The target is a DUF600 domain-containing protein from Actinomycetes.

Target sequence: MTLTPQEQSELLGEITTTLVGAAPQGWQRLIFDFMVVGKHVNLAFAGRLSDGSTRQVQAPREVSKPLSRLRRGMYAEGLGTWYSLELVIDPPDTYNARFNRDAEPPFRTPPAPEQYALDQERFPRTDENLPEWFRANL

Starting minibinder sequence: SLNFDNVYEIAPGDFVVGEEYDPERGKKLLFLDPKGMYVLLIYDKEGRLVKAYVSRDMEEALKD

The two are predicted to dock like this:
């Protein structure tokens, strides 16, 4: 179920369009951070306004399905998938996406221990490809 | 960085293969999707997407 480059782009565009639709009036930059292990999710969504202020924004629940599909579709046998995504959006819909597969995401609430085992079951990595912070929780 | 001097003439839906290894990132691919978005995808050495830059302006999409 590996996504093609076109499919990866289409899902990122869908996420971006959804986030722009929830953006505060006058936004000049949106920042969306999404972190996941197993079924444990932390996310943050914020808009920088023209006056330089930053406003927290509630992410629409509609982003969940394309994010889940993107994460599953970026799984590679023995290499797992990503643990966090940073999406930075400039008006009207230019975006920059960055995927983290190696560093421990800065979870505000630590995942319960079973989430690491669940994530390894769903998206297995070989021992050589497990980050130390992840392995330490198995 | 990729050299895109000859990509001005790509059509929507074309896949422009620009392969330039970033020592830390692998390869970069540029294409113009059917909606007219310039898509720059940056893959690691295992072929995994690590960054995407997407814009209606080709020069903006090539920034990194």
């Amino acid at each position: 179920m590996t996504l093609t480059p076109q499919e990866q782009s289409e899902l990122l565009g869908e996420i971006t369009t959804t986030l722009v639709g929830a953006a505060p009036q006058g936004w000049q930059r949106l920042i969306f951070d999404f972190m996941v292990v197993g079924k444990h999710v932390n996310l943050a969504f914020a808009g920088r306004l023209s006056d330089g202020s930053t406003r927290q924004v509630q992410a629409p629940r509609e982003v969940s399905k394309p994010l889940s599909r993107l994460r599953r579709g970026m799984y590679a046998e023995g290499l797992g998938t990503w643990y966090s995504l940073e999406l930075v959006i400039d008006p009207p819909d230019t975006y920059n996406a960055r995927f983290n597969r190696d560093a421990e995401p800065p979870f505000r609430t630590p995942p319960a221990p079973e989430q690491y085992a669940l994530d390894q079951e769903r998206f297995p990595r070989t021992d050589e490809n497990l980050p130390e912070w992840f392995r330490a929780n198995l | 960085s990729l050299n895109f001097d000859n990509v001005y003439e790509i059509a929507p839906g074309d896949f422009v293969v620009g392969e330039e290894y970033d020592p830390e990132r692998g390869k970069k691919l540029l294409f113009l999707d059917p909606k007219g978005m310039y898509v720059l995808l940056i893959y690691d050495k295992e072929g995994r997407l690590v960054k995407a830059y997407v814009s209606r302006d080709m020069e903006e999409a090539l920034k990194d």

Every structure and binding outcome here comes from computation, not measurement.

## Mutant 1: D44E and R56Y

Problem: The binder's loop residues Asp44 and Arg56 form salt bridges with target Arg101 and Asp93, respectively. What do D44E and R56Y do?

Solution: They are predicted to weaken binding, and no reliable pose emerges. Glutamate keeps its predecessor's charge while tyrosine does not, so losing the bridge to Asp93 is a plausible cause.

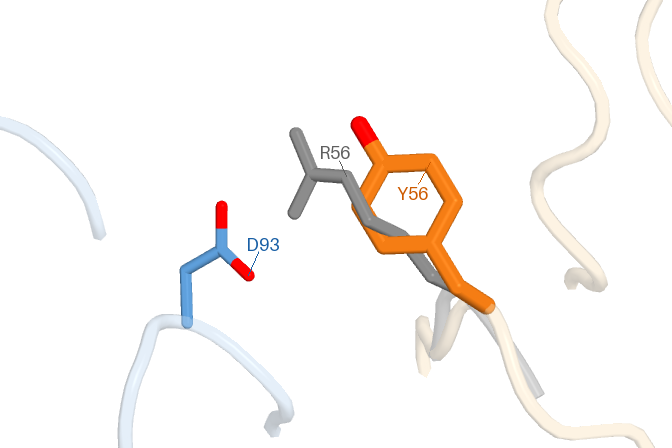
R56Y overlaid on the earlier pose near target Asp93, with the old side chain gray, the new orange and target residues blue. Throughout, dashed lines are the polar contacts of just the one model drawn; the discussion ignores those that don't recur across predictions.

## Mutant 2: L41V and E60Y

Problem: The binder's strand residue Leu41 rests against target Pro5, while its helix residue Glu60 grazes target Thr94. How do L41V and E60Y fare?

Solution: This is a poorer predicted binder, with uncertain placement. The shorter valine may fail to reach Pro5, though either edit could be responsible.

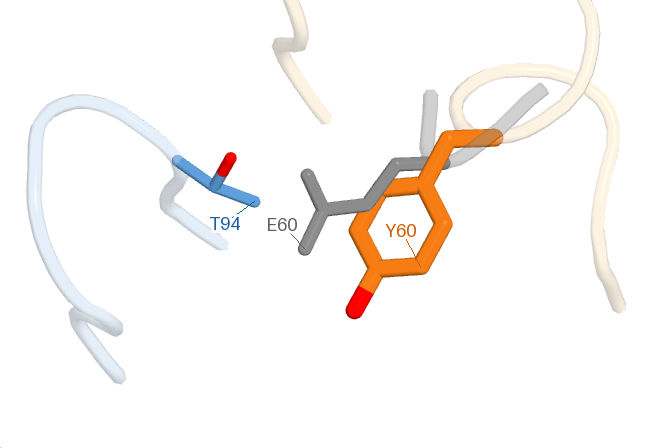
E60Y beside target Thr94.

## Mutant 3: L49E and R56H

Problem: Binder loop residue Leu49 nestles against target Gln8, Met74 and Phe99, and binder Arg56 pairs with target Asp93. What follows from L49E and R56H?

Solution: Predicted binding weakens, leaving no dependable pose. A charge would probably be costly beside Met74 and Phe99, and mostly neutral histidine is a poor substitute in a salt bridge.

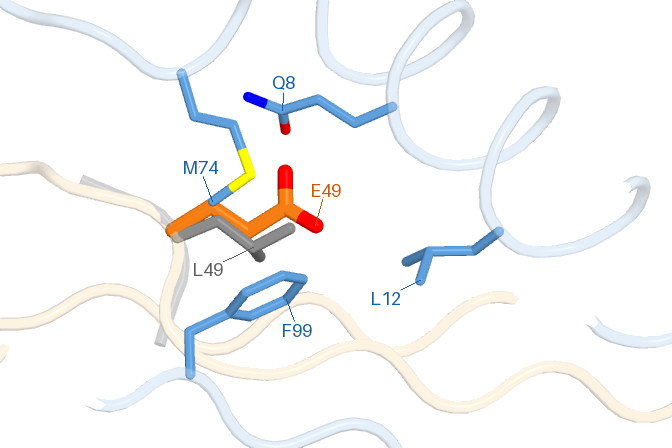
L49E overlaid on the earlier pose, with target Gln8, Leu12, Met74 and Phe99.

## Mutant 4: F31Y and D44K

Problem: Binder strand residue Phe31 touches target Pro5 and Gln6, and binder Asp44 pairs with target Arg101. What if F31Y adds a hydroxyl and D44K reverses the charge?

Solution: The pair is predicted to weaken binding, so the start remains the best design so far. The pose is unresolved, but lysine may repel Arg101.

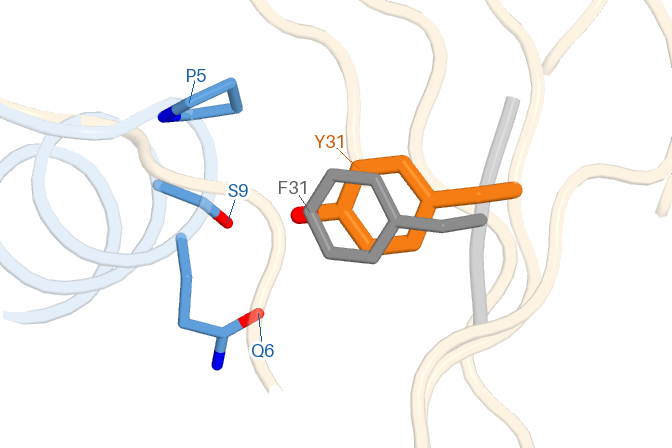
F31Y overlaid on the earlier pose, with target Pro5, Gln6 and Ser9.

## Mutant 5: Y43Q and K51E

Problem: On neighboring binder strands, Tyr43 hydrogen-bonds to target Gln8 and Lys51 lies against target Arg98. What should we expect from Y43Q and K51E?

Solution: This is a far better predicted binder, and both edits carry forward. Binder Gln43 only brushes target Pro5, while binder Glu51 lies against Arg98. Relief of repulsion between two positive charges is the likely reason, although neither edit is tested alone.

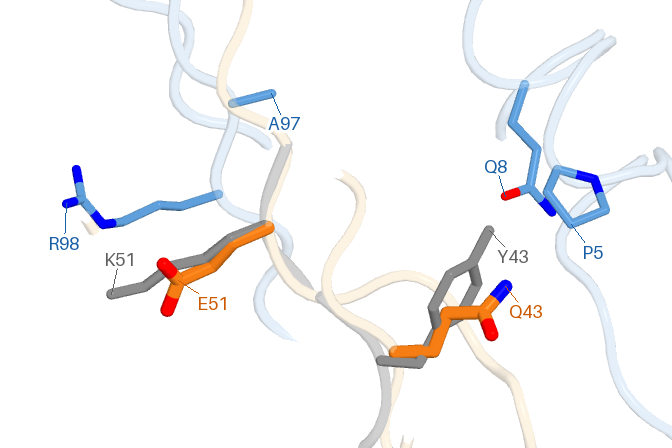
K51E and Y43Q with target Pro5, Gln8, Ala97 and Arg98.

## Mutant 6: Y53R

Problem: Binder strand residue Tyr53 leans on target Asn96. Does Y53R matter?

Solution: Predicted binding hardly changes, and tyrosine stays. The new arginine sits near the target's like-charged Arg98, while binder Glu51 gains a salt bridge to Arg98 and a hydrogen bond to Asn96. These effects may cancel.

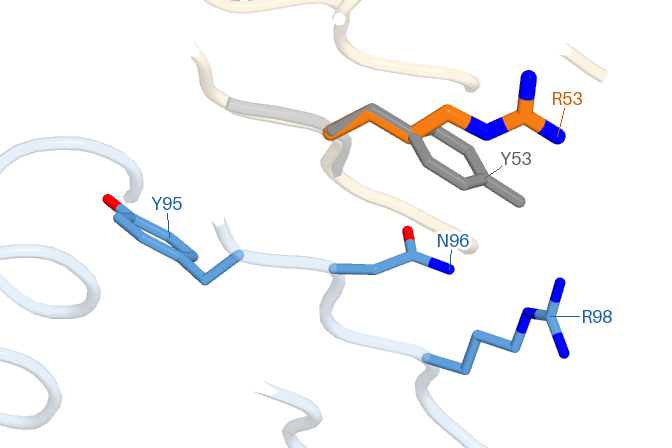
Y53R with target Tyr95, Asn96 and Arg98.

## Mutant 7: R48Y and A52H

Problem: Binder loop residue Arg48 touches target Ala76, Leu79 and the similarly charged Arg101. Binder Ala52 shares a backbone hydrogen bond with target Ala97. What do R48Y and A52H bring?

Solution: They are predicted to weaken binding greatly, and the binder cannot be placed reliably. Histidine may crowd the paired strands, though the tyrosine could also contribute.

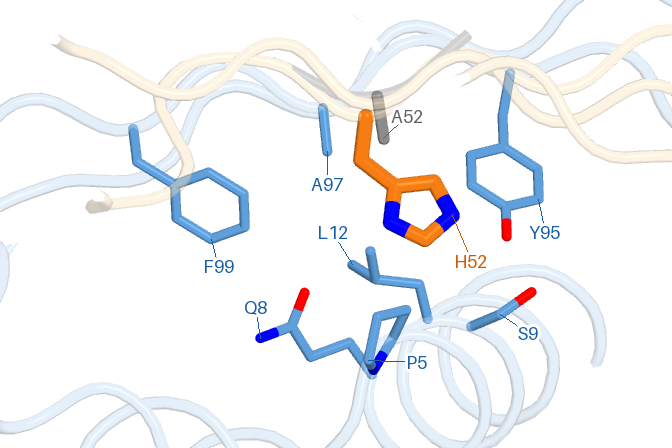
A52H among target Pro5, Gln8, Ser9, Leu12, Tyr95, Ala97 and Phe99.

## Mutant 8: A52W and Y53L

Problem: Binder Ala52 pairs with the backbone of target Ala97, and binder Tyr53 contacts target Asn96. How about A52W with Y53L?

Solution: The result is a far poorer predicted binder. Both contacts persist, and tryptophan reaches target Pro5, Gln8, Ser9 and Leu12, but binder Phe31 loses target Pro5 and Gln6. The large ring may wedge the binder away from that helix, so added contacts need not mean a better fit.

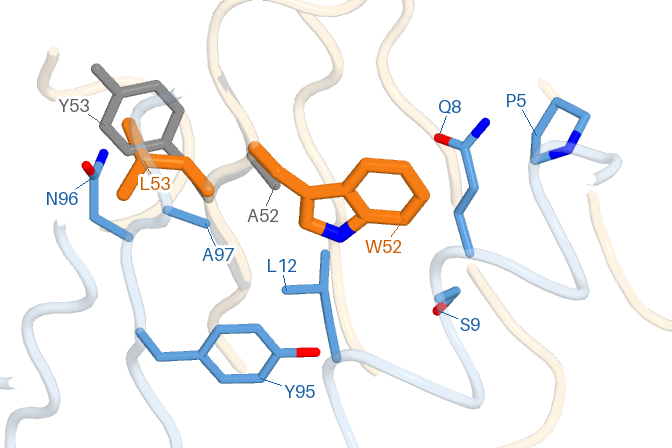
A52W and Y53L with target Pro5, Gln8, Ser9, Leu12 and Tyr95 through Ala97.

## Mutant 9: V54A

Problem: Binder Val54 touches target Tyr95, and their backbones share a hydrogen bond. What happens when V54A trims the side chain?

Solution: The edit is predicted to strengthen binding and is kept. Alanine retains both interactions, while binder Ser55 loses its hold on target Thr94. The contacts do not explain the gain.

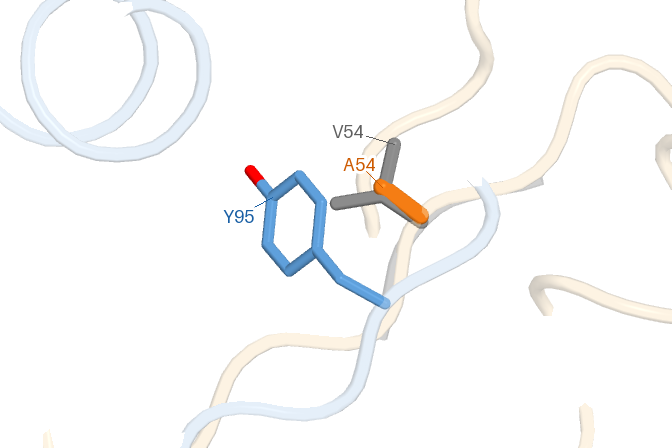
V54A beside target Tyr95.

## Mutant 10: D14V and F31L

Problem: Binder strand residue Asp14 hydrogen-bonds to target Gln6 near target Glu10, while binder Phe31 meets target Pro5 and Gln6. Where do D14V and F31L lead?

Solution: They give a better predicted binder, now the best design so far. Valine rests on Gln6, leucine skims the helix, and binder Val39 gains contact with target Ser9. Removing a negative charge near Glu10 may help, as may reduced bulk, but the effects cannot be separated.

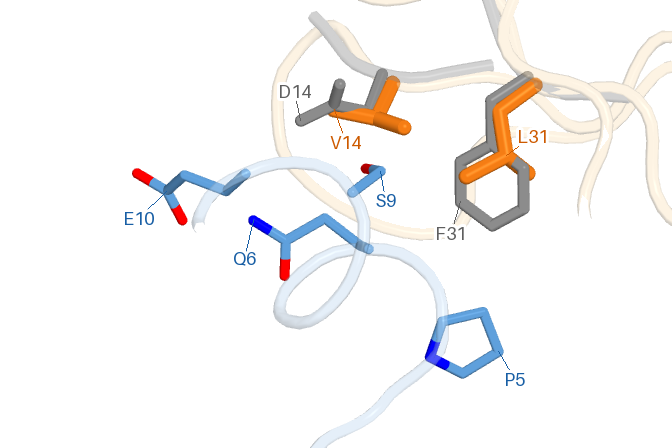
F31L and D14V with target Pro5, Gln6, Ser9 and Glu10.

## Mutant 11: I10N and V50L

Problem: Binder strand residue Ile10 touches target Gln6, and binder Val50 pairs backbones with target Phe99. What comes of I10N and V50L?

Solution: Predicted binding weakens. Both contacts survive, but binder Leu49 loses its backbone hydrogen bond to target Arg101, and binder Glu51 loses the salt bridge to target Arg98 seen in the best design so far. Either edit might shift the strand pairing.

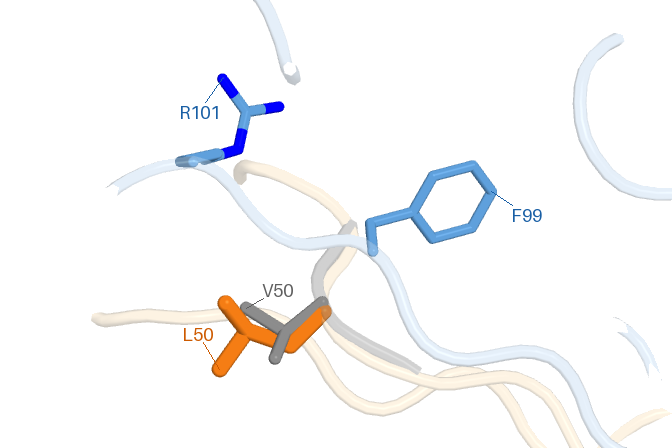
V50L with target Phe99 and Arg101.

## Mutant 12: R48Q

Problem: Binder Arg48 lies against target Ala76, Leu79 and Arg101. What does removing its charge with R48Q do?

Solution: Predicted binding stays about level, so arginine remains. Glutamine hydrogen-bonds to Arg101 and still touches Leu79, but losing Ala76 may offset the relief from repulsion.

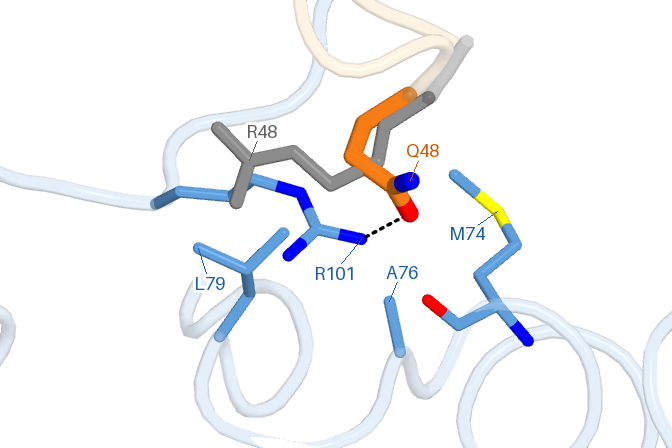
R48Q with target Met74, Ala76, Leu79 and Arg101.

## Mutant 13: E46L

Problem: Binder loop residue Glu46 touches target Leu79. How does the nonpolar replacement E46L compare?

Solution: It is a comparable predicted binder and is not adopted. Leucine makes the same contact, suggesting that this spot cares little about charge.

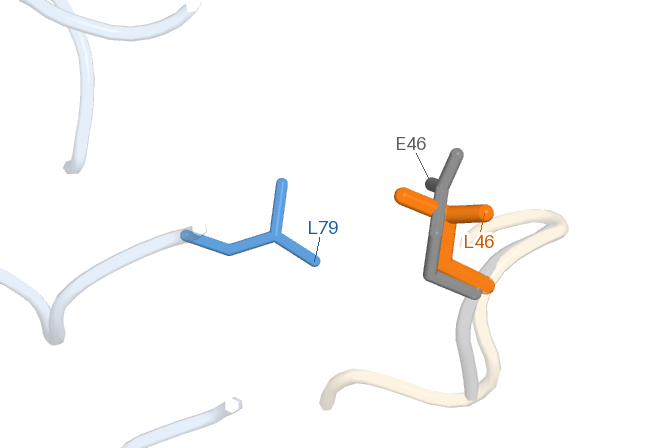
E46L beside target Leu79.

## Mutant 14: A52Y and Y53S

Problem: Binder Ala52 bonds to the backbone of target Ala97, and binder Tyr53 rests on target Asn96. What is the effect of A52Y and Y53S?

Solution: Predicted binding weakens sharply. The new tyrosine hydrogen-bonds to target Ser9 and Tyr95, and serine to Asn96, yet binder Ile10, Leu29 and Val39 lose contact with the target helix. Bulk at position 52 again seems to obstruct packing, though it is never tested alone.

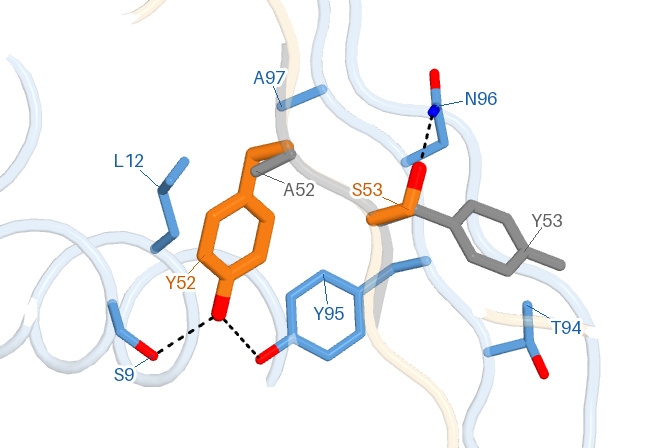
A52Y and Y53S with target Ser9, Leu12 and Thr94 through Ala97.

## Mutant 15: E9V and V50I

Problem: Binder strand residue Glu9 has no lasting target contact, while binder Val50 bonds to the backbone of target Phe99. Do E9V and V50I make a difference?

Solution: Predicted binding is essentially unchanged, and neither is kept. The new valine finds no steady partner, and isoleucine preserves the backbone bond, probably leaving the interface much as it was.

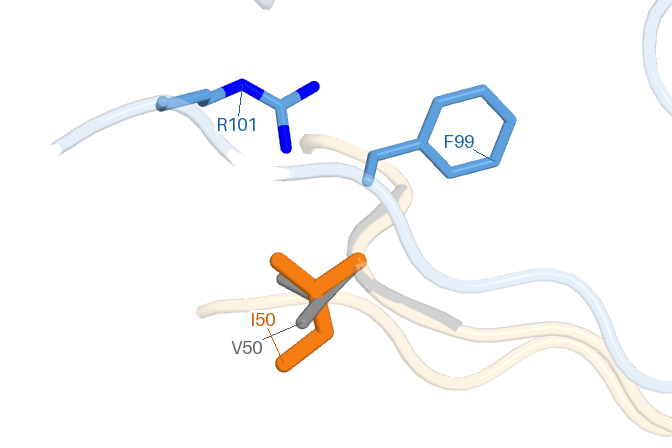
V50I with target Phe99 and Arg101.

## Mutant 16: R48P and R56L

Problem: Binder Arg48 contacts target Ala76, Leu79 and Arg101, and binder Arg56 bridges to target Asp93. What happens with R48P and R56L?

Solution: A poorer predicted binder results. Proline keeps Leu79 and Arg101, but binder Leu49 loses its backbone bond to Arg101. The new leucine gives up the salt bridge and merely grazes target Pro92. Either a constrained loop or the missing charge pair could account for this.

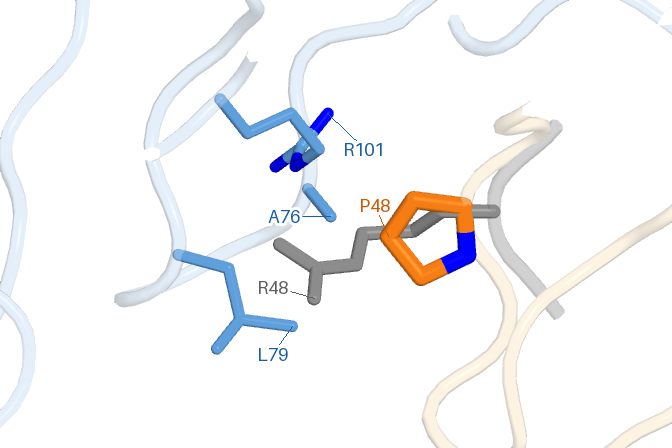
R48P with target Ala76, Leu79 and Arg101.

## Mutant 17: V50S

Problem: Binder Val50 meets target Phe99 backbone to backbone. What does a small polar side chain, V50S, do here?

Solution: Predicted binding holds about steady, and valine stays. Serine keeps the hydrogen bond, suggesting that this position works mainly through its backbone.

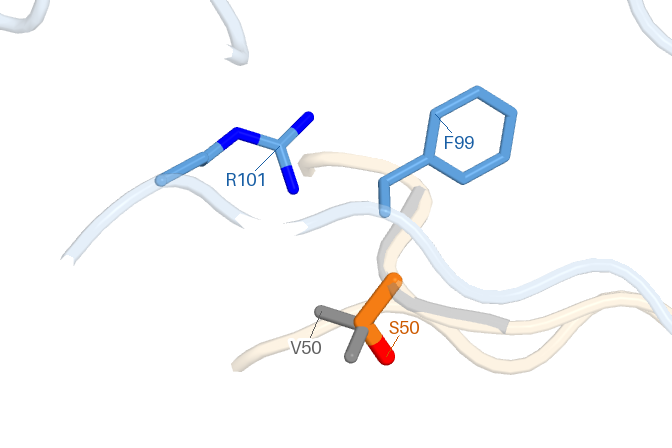
V50S with target Phe99 and Arg101.

## What the target wants

The overall best is mutant 10, a far better predicted binder than the start, carrying D14V, F31L, Y43Q, K51E and V54A.

Final sequence: SLNFDNVYEIAPGVFVVGEEYDPERGKKLLLLDPKGMYVLLIQDKEGRLVEAYASRDMEEALKD

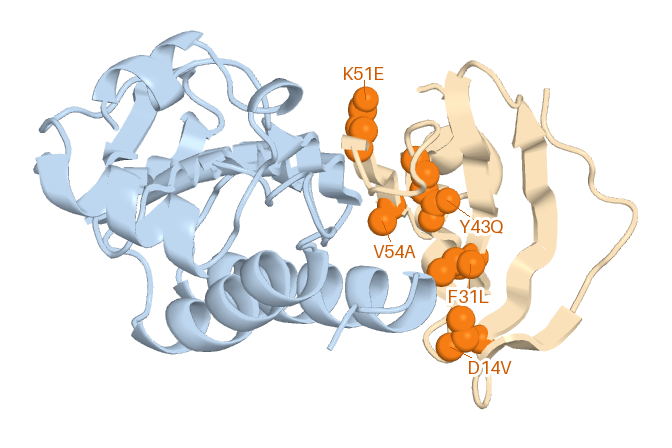
The final complex, with the target pale blue, the binder pale orange and side chains that differ from the start as orange spheres.

The predictions favor a binder strand whose positions 50, 52 and 54 pair with the backbones of target Phe99, Ala97 and Tyr95. Alanine suits 52 and 54, while 50 accepts valine, isoleucine or serine. Complementary charges appear to support this pairing, with binder Glu51 facing target Arg98 and binder Arg56 facing target Asp93.

They also favor modest nonpolar side chains, binder Ile10, Ala11, Val14, Leu29, Val39 and Leu41, against the target helix at Pro5, Gln6 and Ser9, along with binder Leu49 against target Met74 and Phe99. Binder positions 46, 48 and 53 tolerate some change.

Judging from paired edits, the predictions disfavor rings at binder position 52, positive charge at 51, negative charge at 14 or 49, and loss of the arginine at 56.